# Minibinder mutations against an MD-2-related lipid-recognition protein

A leucine flanked by a glycine and a proline marks this site on an MD-2-related lipid-recognition domain-containing protein from Pterygota, the winged insects. It belongs to a largely nonpolar stretch of strand and loop, which an 83-residue minibinder meets with its third and fourth helices. Every structure here, and every gain, loss or tie in binding, is computed rather than measured.

Target sequence: MKESDSITISGCNSPPCKLKKKTKINVEFKFVPDSDVSKLENSVFAYVLGLPVPFVGVDSTSACNSIHDEETGKSGCPLKAGTKYTYKNSFDVLEVYPKIRTTVQWALREPNGKDHVCFKVDSRIV

Starting binder: DVLAFAERIADNPSNFERDARILVRLLAALGEEEAFRIFRELARRIERMPISEEERRRKKRIAAELLLFYLESAARSSSSSQQ

At the start, binder helix 3 rests against target Leu49, Gly50 and Leu51. Helix 4 covers most of the target's Val48 to Val53 stretch and reaches Val96 and Pro98 in another loop. Each step mutates the best design so far and is compared with it.

## Step 1: Glu65 to Asn and Ala75 to His

The Asn65, His75 form of the binder is predicted to grip the target more tightly. On helix 4, Ala75 meets only target Val96, while the larger histidine also reaches Glu95. Glu65 has no steady contact, and Asn65 just grazes target Pro54. Either the added reach or the removed negative charge could help, and both mutations are carried forward.

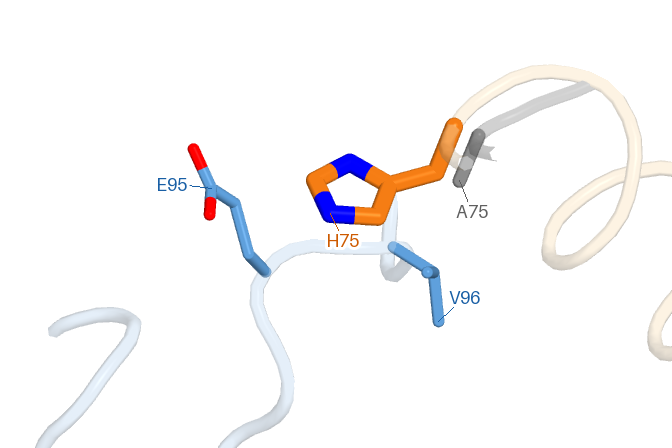
Ala75 to His beside target Glu95 and Val96, with the old side chain gray, the new one orange and target residues blue. These views use one predicted model apiece and draw its polar contacts as dashes; the text counts only contacts that most of the models share.

## Step 2: Phe36 to Ser and Leu67 to Gln

The thing to know about this pair is that it greatly weakens the predicted interaction. Phe36 on helix 3 lies against target Leu49, and Leu67 on helix 4 nestles among target Val48, Leu49, Leu51 and Val53. With both made polar, the binder cannot be placed reliably, perhaps because that greasy patch loses its cover. Neither is kept.

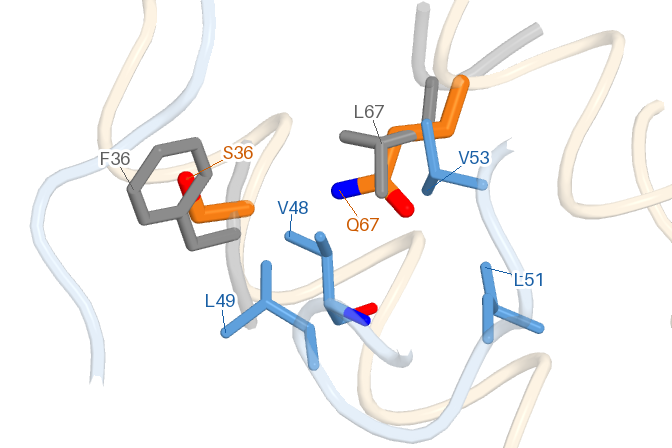
Phe36 to Ser and Leu67 to Gln, with target Val48, Leu49, Leu51 and Val53.

## Step 3: Asn65 to Ser and Leu71 to Tyr

Binding-wise, this variant is predicted to be badly impaired. Ser65 gives up the faint touch on target Pro54, and Tyr71, further along helix 4, meets target Pro98 as the leucine does. Such small contact changes do not explain the loss, and the pair is dropped.

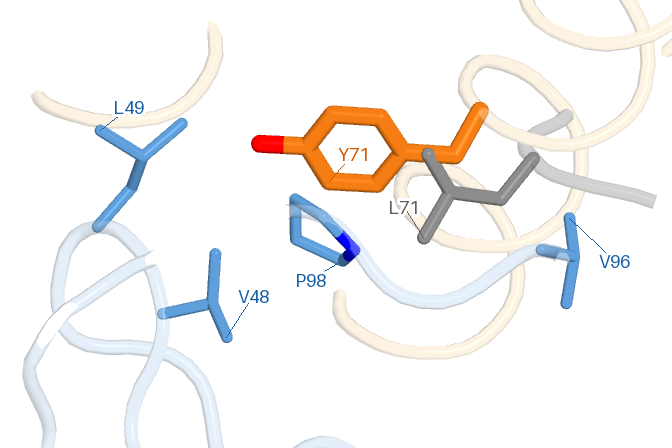
Leu71 to Tyr, with target Val48, Leu49, Val96 and Pro98.

## Step 4: Ala64 to Gly

This mutation trims helix 4, and predicted affinity rises. Ala64 presses on target Leu51, Pro52 and Val53, whereas glycine only brushes these and Pro54. Removing the methyl group may let the helix settle more comfortably against the strand. Gly64 joins the best design so far.

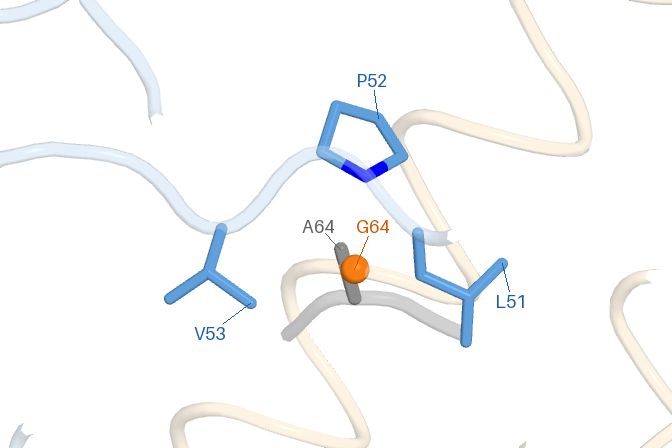
Ala64 to Gly opposite target Leu51, Pro52 and Val53.

## Step 5: Leu68 to Arg

Introducing Arg68 into helix 4 decreases computed affinity. The leucine covers target Val53, Pro54 and Val56, but the arginine holds only Val56. Binder Arg57 also ends up near target Arg109, a like charge. Lost nonpolar packing is a likely cause, possibly with some repulsion, so Leu68 stays.

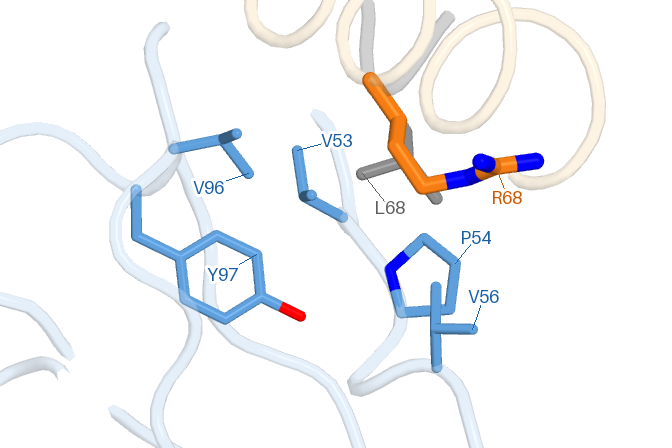
Leu68 to Arg, with target Val53, Pro54, Val56, Val96 and Tyr97.

## Step 6: Ile51 to Val

The Val51 variant's affinity is expected to stay about level with the best design so far. This binder position lies in a loop, and neither side chain makes steady contact with the target, which probably explains the tie. Ile51 is retained.

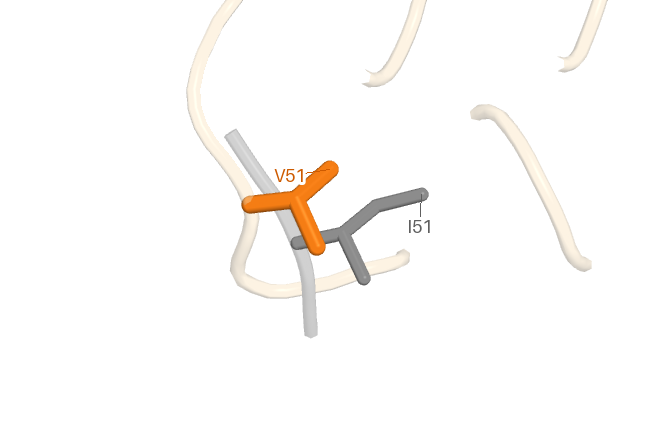
Binder Ile51 to Val, with no target residue near enough to draw.

## Step 7: Arg61 to Lys and Ala63 to Arg

The Lys61, Arg63 form is predicted to grip the target far less tightly, and it has no dependable bound structure. Before the change, Arg61 on helix 4 forms a salt bridge with target Asp59, and nearby Ala63 sits against target Leu51. Lysine may bridge less well, or a long charged side chain may crowd the leucine. The step cannot separate these, and both mutations are discarded.

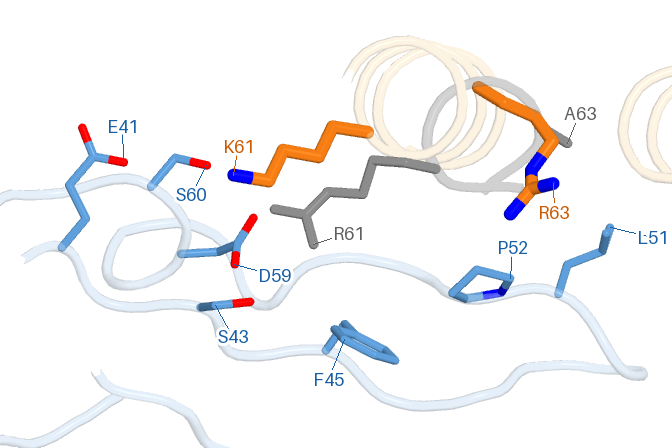
Arg61 to Lys and Ala63 to Arg, with target residues including Leu51, Pro52, Asp59 and Ser60.

## Step 8: Leu67 to Ile

The thing to know about Ile67 is that it leaves the predicted interaction much as it is. Like leucine, it fits against target Val48, Leu49, Leu51 and Val53. Nearby, binder Phe39 shifts from target Leu51 to Leu49, and binder Lys60 picks up Leu51. The patch seems to accept either shape of a medium aliphatic side chain. Leu67 remains.

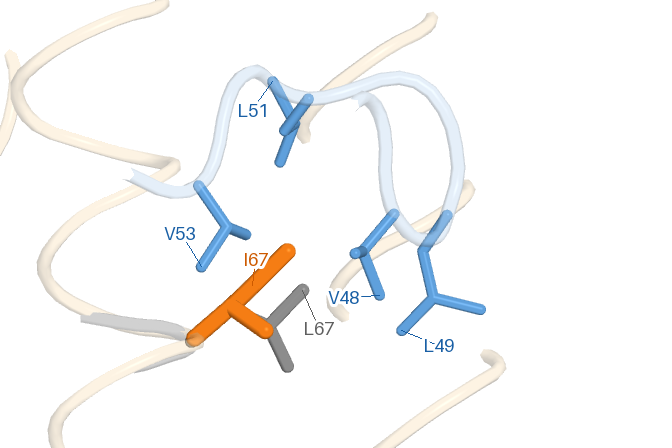
Leu67 to Ile among target Val48, Leu49, Leu51 and Val53.

## Step 9: Arg40 to Phe and Leu67 to Trp

In predicted binding, this variant is severely impaired. Arg40 on helix 3 only skims target Leu49, while Leu67 fills the nonpolar patch beside it. With aromatics at both positions, no convincing complex emerges. Tryptophan may be too bulky for a space that suits leucine and isoleucine, though Phe40 could share the blame. Both are set aside.

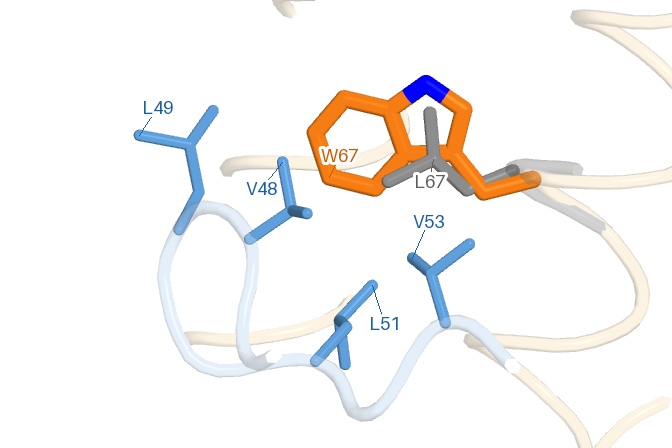
Leu67 to Trp, with target Val48, Leu49, Leu51 and Val53.

## Step 10: Phe36 to Ser

This time the serine enters helix 3 alone, and modelled affinity rises. It still touches target Leu49, as the phenylalanine does, so the contacts offer no clear reason for the gain. The result points to Gln67 as the likely trouble in step 2, although the binder has since acquired Gly64. Ser36 is carried forward.

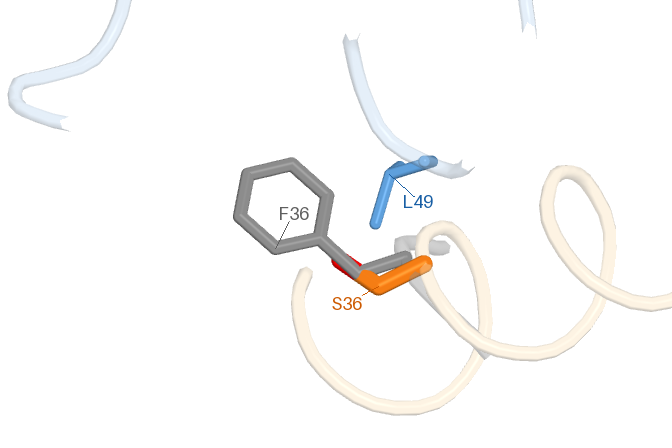
Phe36 to Ser next to target Leu49.

## Step 11: Lys60 to Leu and Ala63 to Gly

Introducing these two mutations into helix 4 leaves predicted affinity essentially unchanged. Leu60 lies on target Pro52 just as the lysine does, while Gly63 loosens the alanine's contact with target Leu51. Either both changes are minor or they offset each other. Neither is adopted.

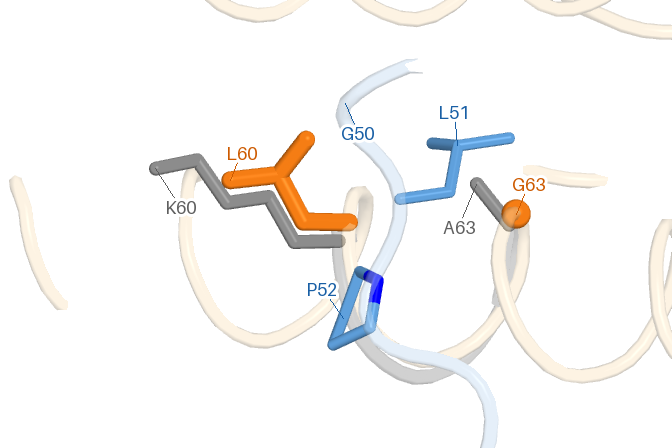
Lys60 to Leu and Ala63 to Gly, with target Gly50, Leu51 and Pro52.

## Step 12: Lys60 to Met and Leu68 to Lys

This variant's affinity is expected to sink far below that of the best design so far. Met60 preserves the contact with target Pro52. Lys68 keeps target Val53 and Pro54 but loses Val56, and binder Glu72 comes away from target Val96. In light of step 5, a charge on this nonpolar surface is the likelier cause, though it is not isolated here. The pair is dropped.

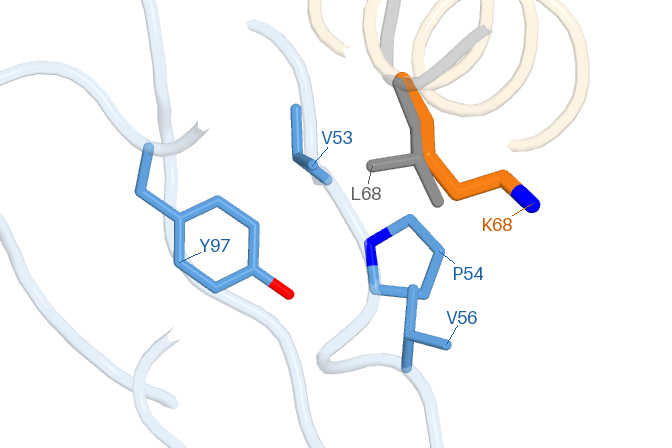
Leu68 to Lys, with target Val53, Pro54, Val56 and Tyr97.

## Step 13: Lys60 to Leu

The Leu60 form is predicted to grip the target about as tightly. It keeps the contact with target Pro52, and binder Arg61 gains a hydrogen bond to target Ser60, without evident benefit. Lysine's hydrocarbon stem may already supply what the proline ring needs. Lys60 stays.

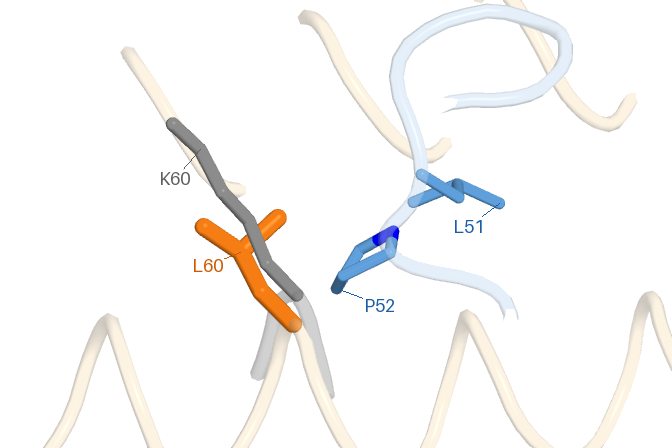
Lys60 to Leu beside target Leu51 and Pro52.

## Step 14: Leu71 to Gln and Glu72 to Gln

The thing to know about these glutamines is that together they sharply weaken the modelled interaction. Leu71 by now only brushes target Val96 and Pro98, and Gln71 adds light touches on Val48 and Val53. Gln72 meets Val96 as the glutamate does. A polar amide among nonpolar residues may be costly, or the lost charge may matter, but the contacts do not settle it. Neither is kept.

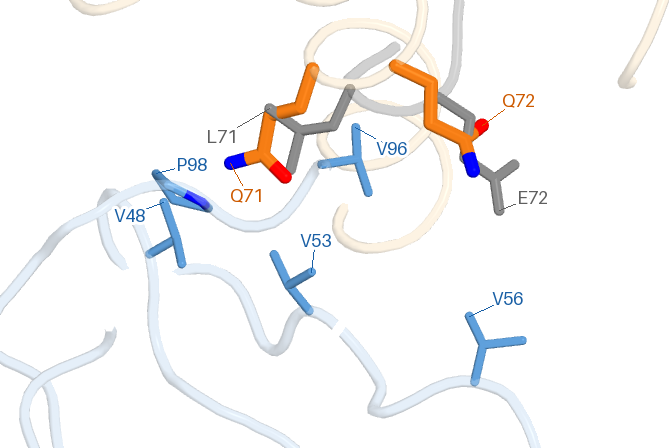
Leu71 to Gln and Glu72 to Gln, with target Val48, Val53, Val56, Val96 and Pro98.

## Step 15: Lys60 to Phe

Binding-wise, the Phe60 variant is predicted to be about unchanged. The ring reaches target Leu51 as well as the lysine's partner, Pro52. With charged, aliphatic and aromatic side chains faring alike, this looks like a permissive edge of the interface. Lys60 is retained.

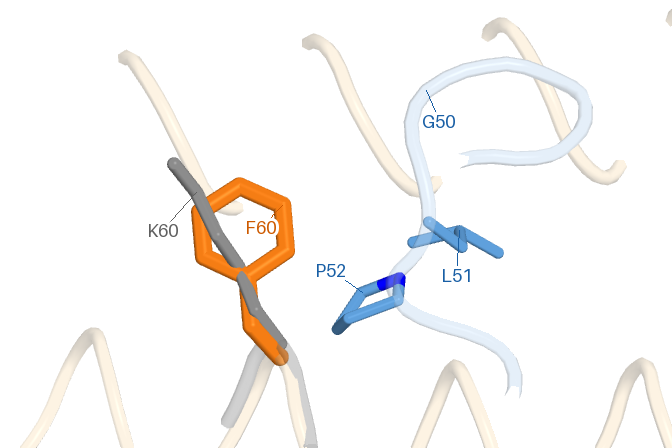
Lys60 to Phe near target Gly50, Leu51 and Pro52.

## Step 16: Gly64 to Ser

This mutation adds a small polar side chain, and predicted affinity falls steeply. Where glycine barely meets the strand, serine hydrogen-bonds to the backbone of target Pro52 and presses on Val53. However, binder Phe39 loses target Leu51, and the salt bridge from binder Arg61 to target Asp59 breaks. Making room for serine seems to cost more than its hydrogen bond returns, so Gly64 stays.

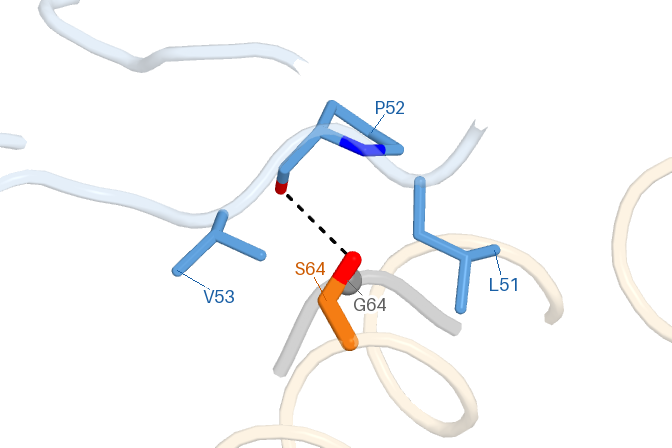
Gly64 to Ser opposite target Leu51, Pro52 and Val53.

## Step 17: Ala63 to Gly

Introducing Gly63 alone leaves computed affinity about where it is. The alanine's packing against target Leu51 fades to a slight touch, so its methyl group apparently contributes little, in agreement with step 11. Ala63 remains.

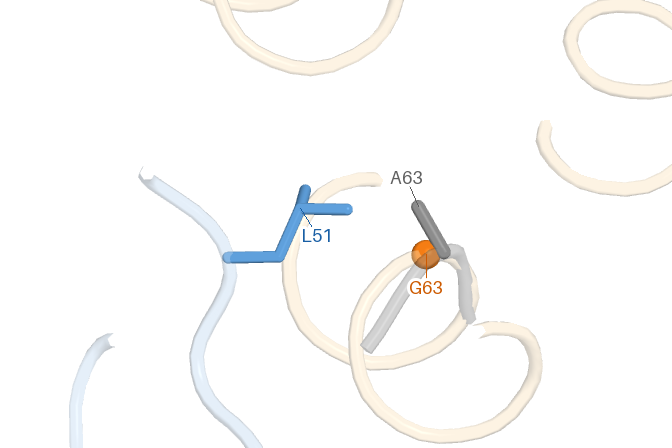
Ala63 to Gly beside target Leu51.

## Step 18: Gly64 to Tyr

The Tyr64 variant's affinity is expected to drop far below that of the best design so far, and its placement on the target becomes uncertain. Glycine lies close over the target strand from Leu51 to Pro54, probably leaving no room for a ring. This fits the results for alanine and serine, and the mutation is discarded.

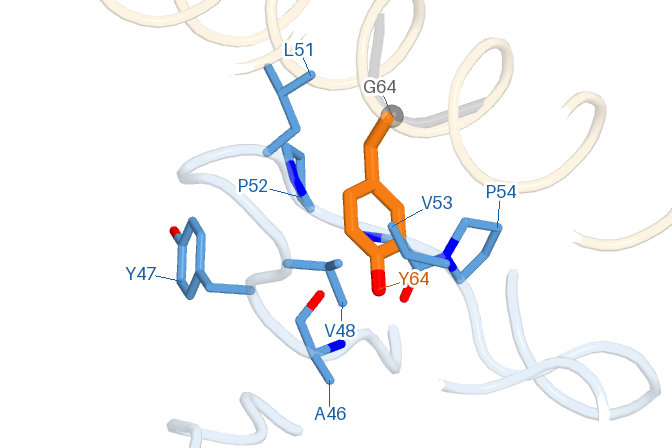
Gly64 to Tyr laid onto the earlier design's pose, with target residues including Val48, Leu51, Pro52, Val53 and Pro54.

## The final design

The best design overall comes from step 10 and carries Phe36 to Ser, Ala64 to Gly, Glu65 to Asn and Ala75 to His. It is predicted to bind far better than the starting binder, with a confidently modelled interface.

Final binder: DVLAFAERIADNPSNFERDARILVRLLAALGEEEASRIFRELARRIERMPISEEERRRKKRIAGNLLLFYLESAHRSSSSSQQ

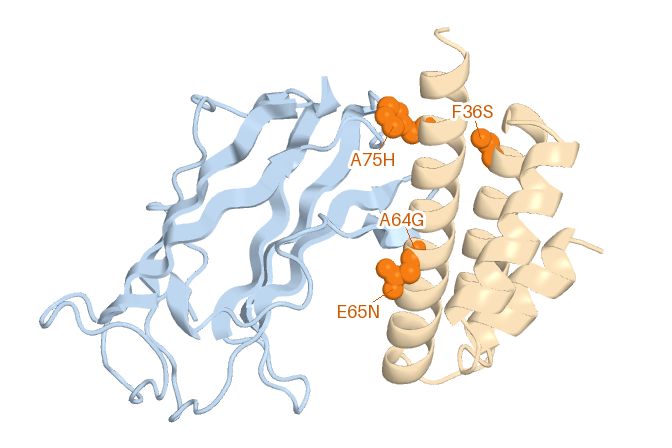
The whole final complex, with the target pale blue, the binder pale orange and the side chains that differ from the start as orange spheres.

## What this target wants from a binder

The predictions favor a helix lying close along the target's nonpolar stretch from Val48 to Val56. Binder position 64 does best as glycine, position 67 suits leucine or isoleucine, and position 68 favors leucine. On helix 3, serine is preferred to phenylalanine at 36, while Phe39, Arg40 and Ala43 help cover target Leu49 to Leu51.

Around this core, the favored design pairs Arg61 with target Asp59 and sets Glu72 and His75 against target Val96, though none of these is tested alone and His75 arrives with Asn65. Position 60 accepts lysine, leucine or phenylalanine, and position 63 accepts alanine or glycine.

The predictions argue against a side chain at 64, even one that adds a hydrogen bond, and against positive charge at 68. On the weaker evidence of paired mutations, they also discourage polar or oversized residues at 67, arginine at 63, and tyrosine or glutamine in place of Leu71.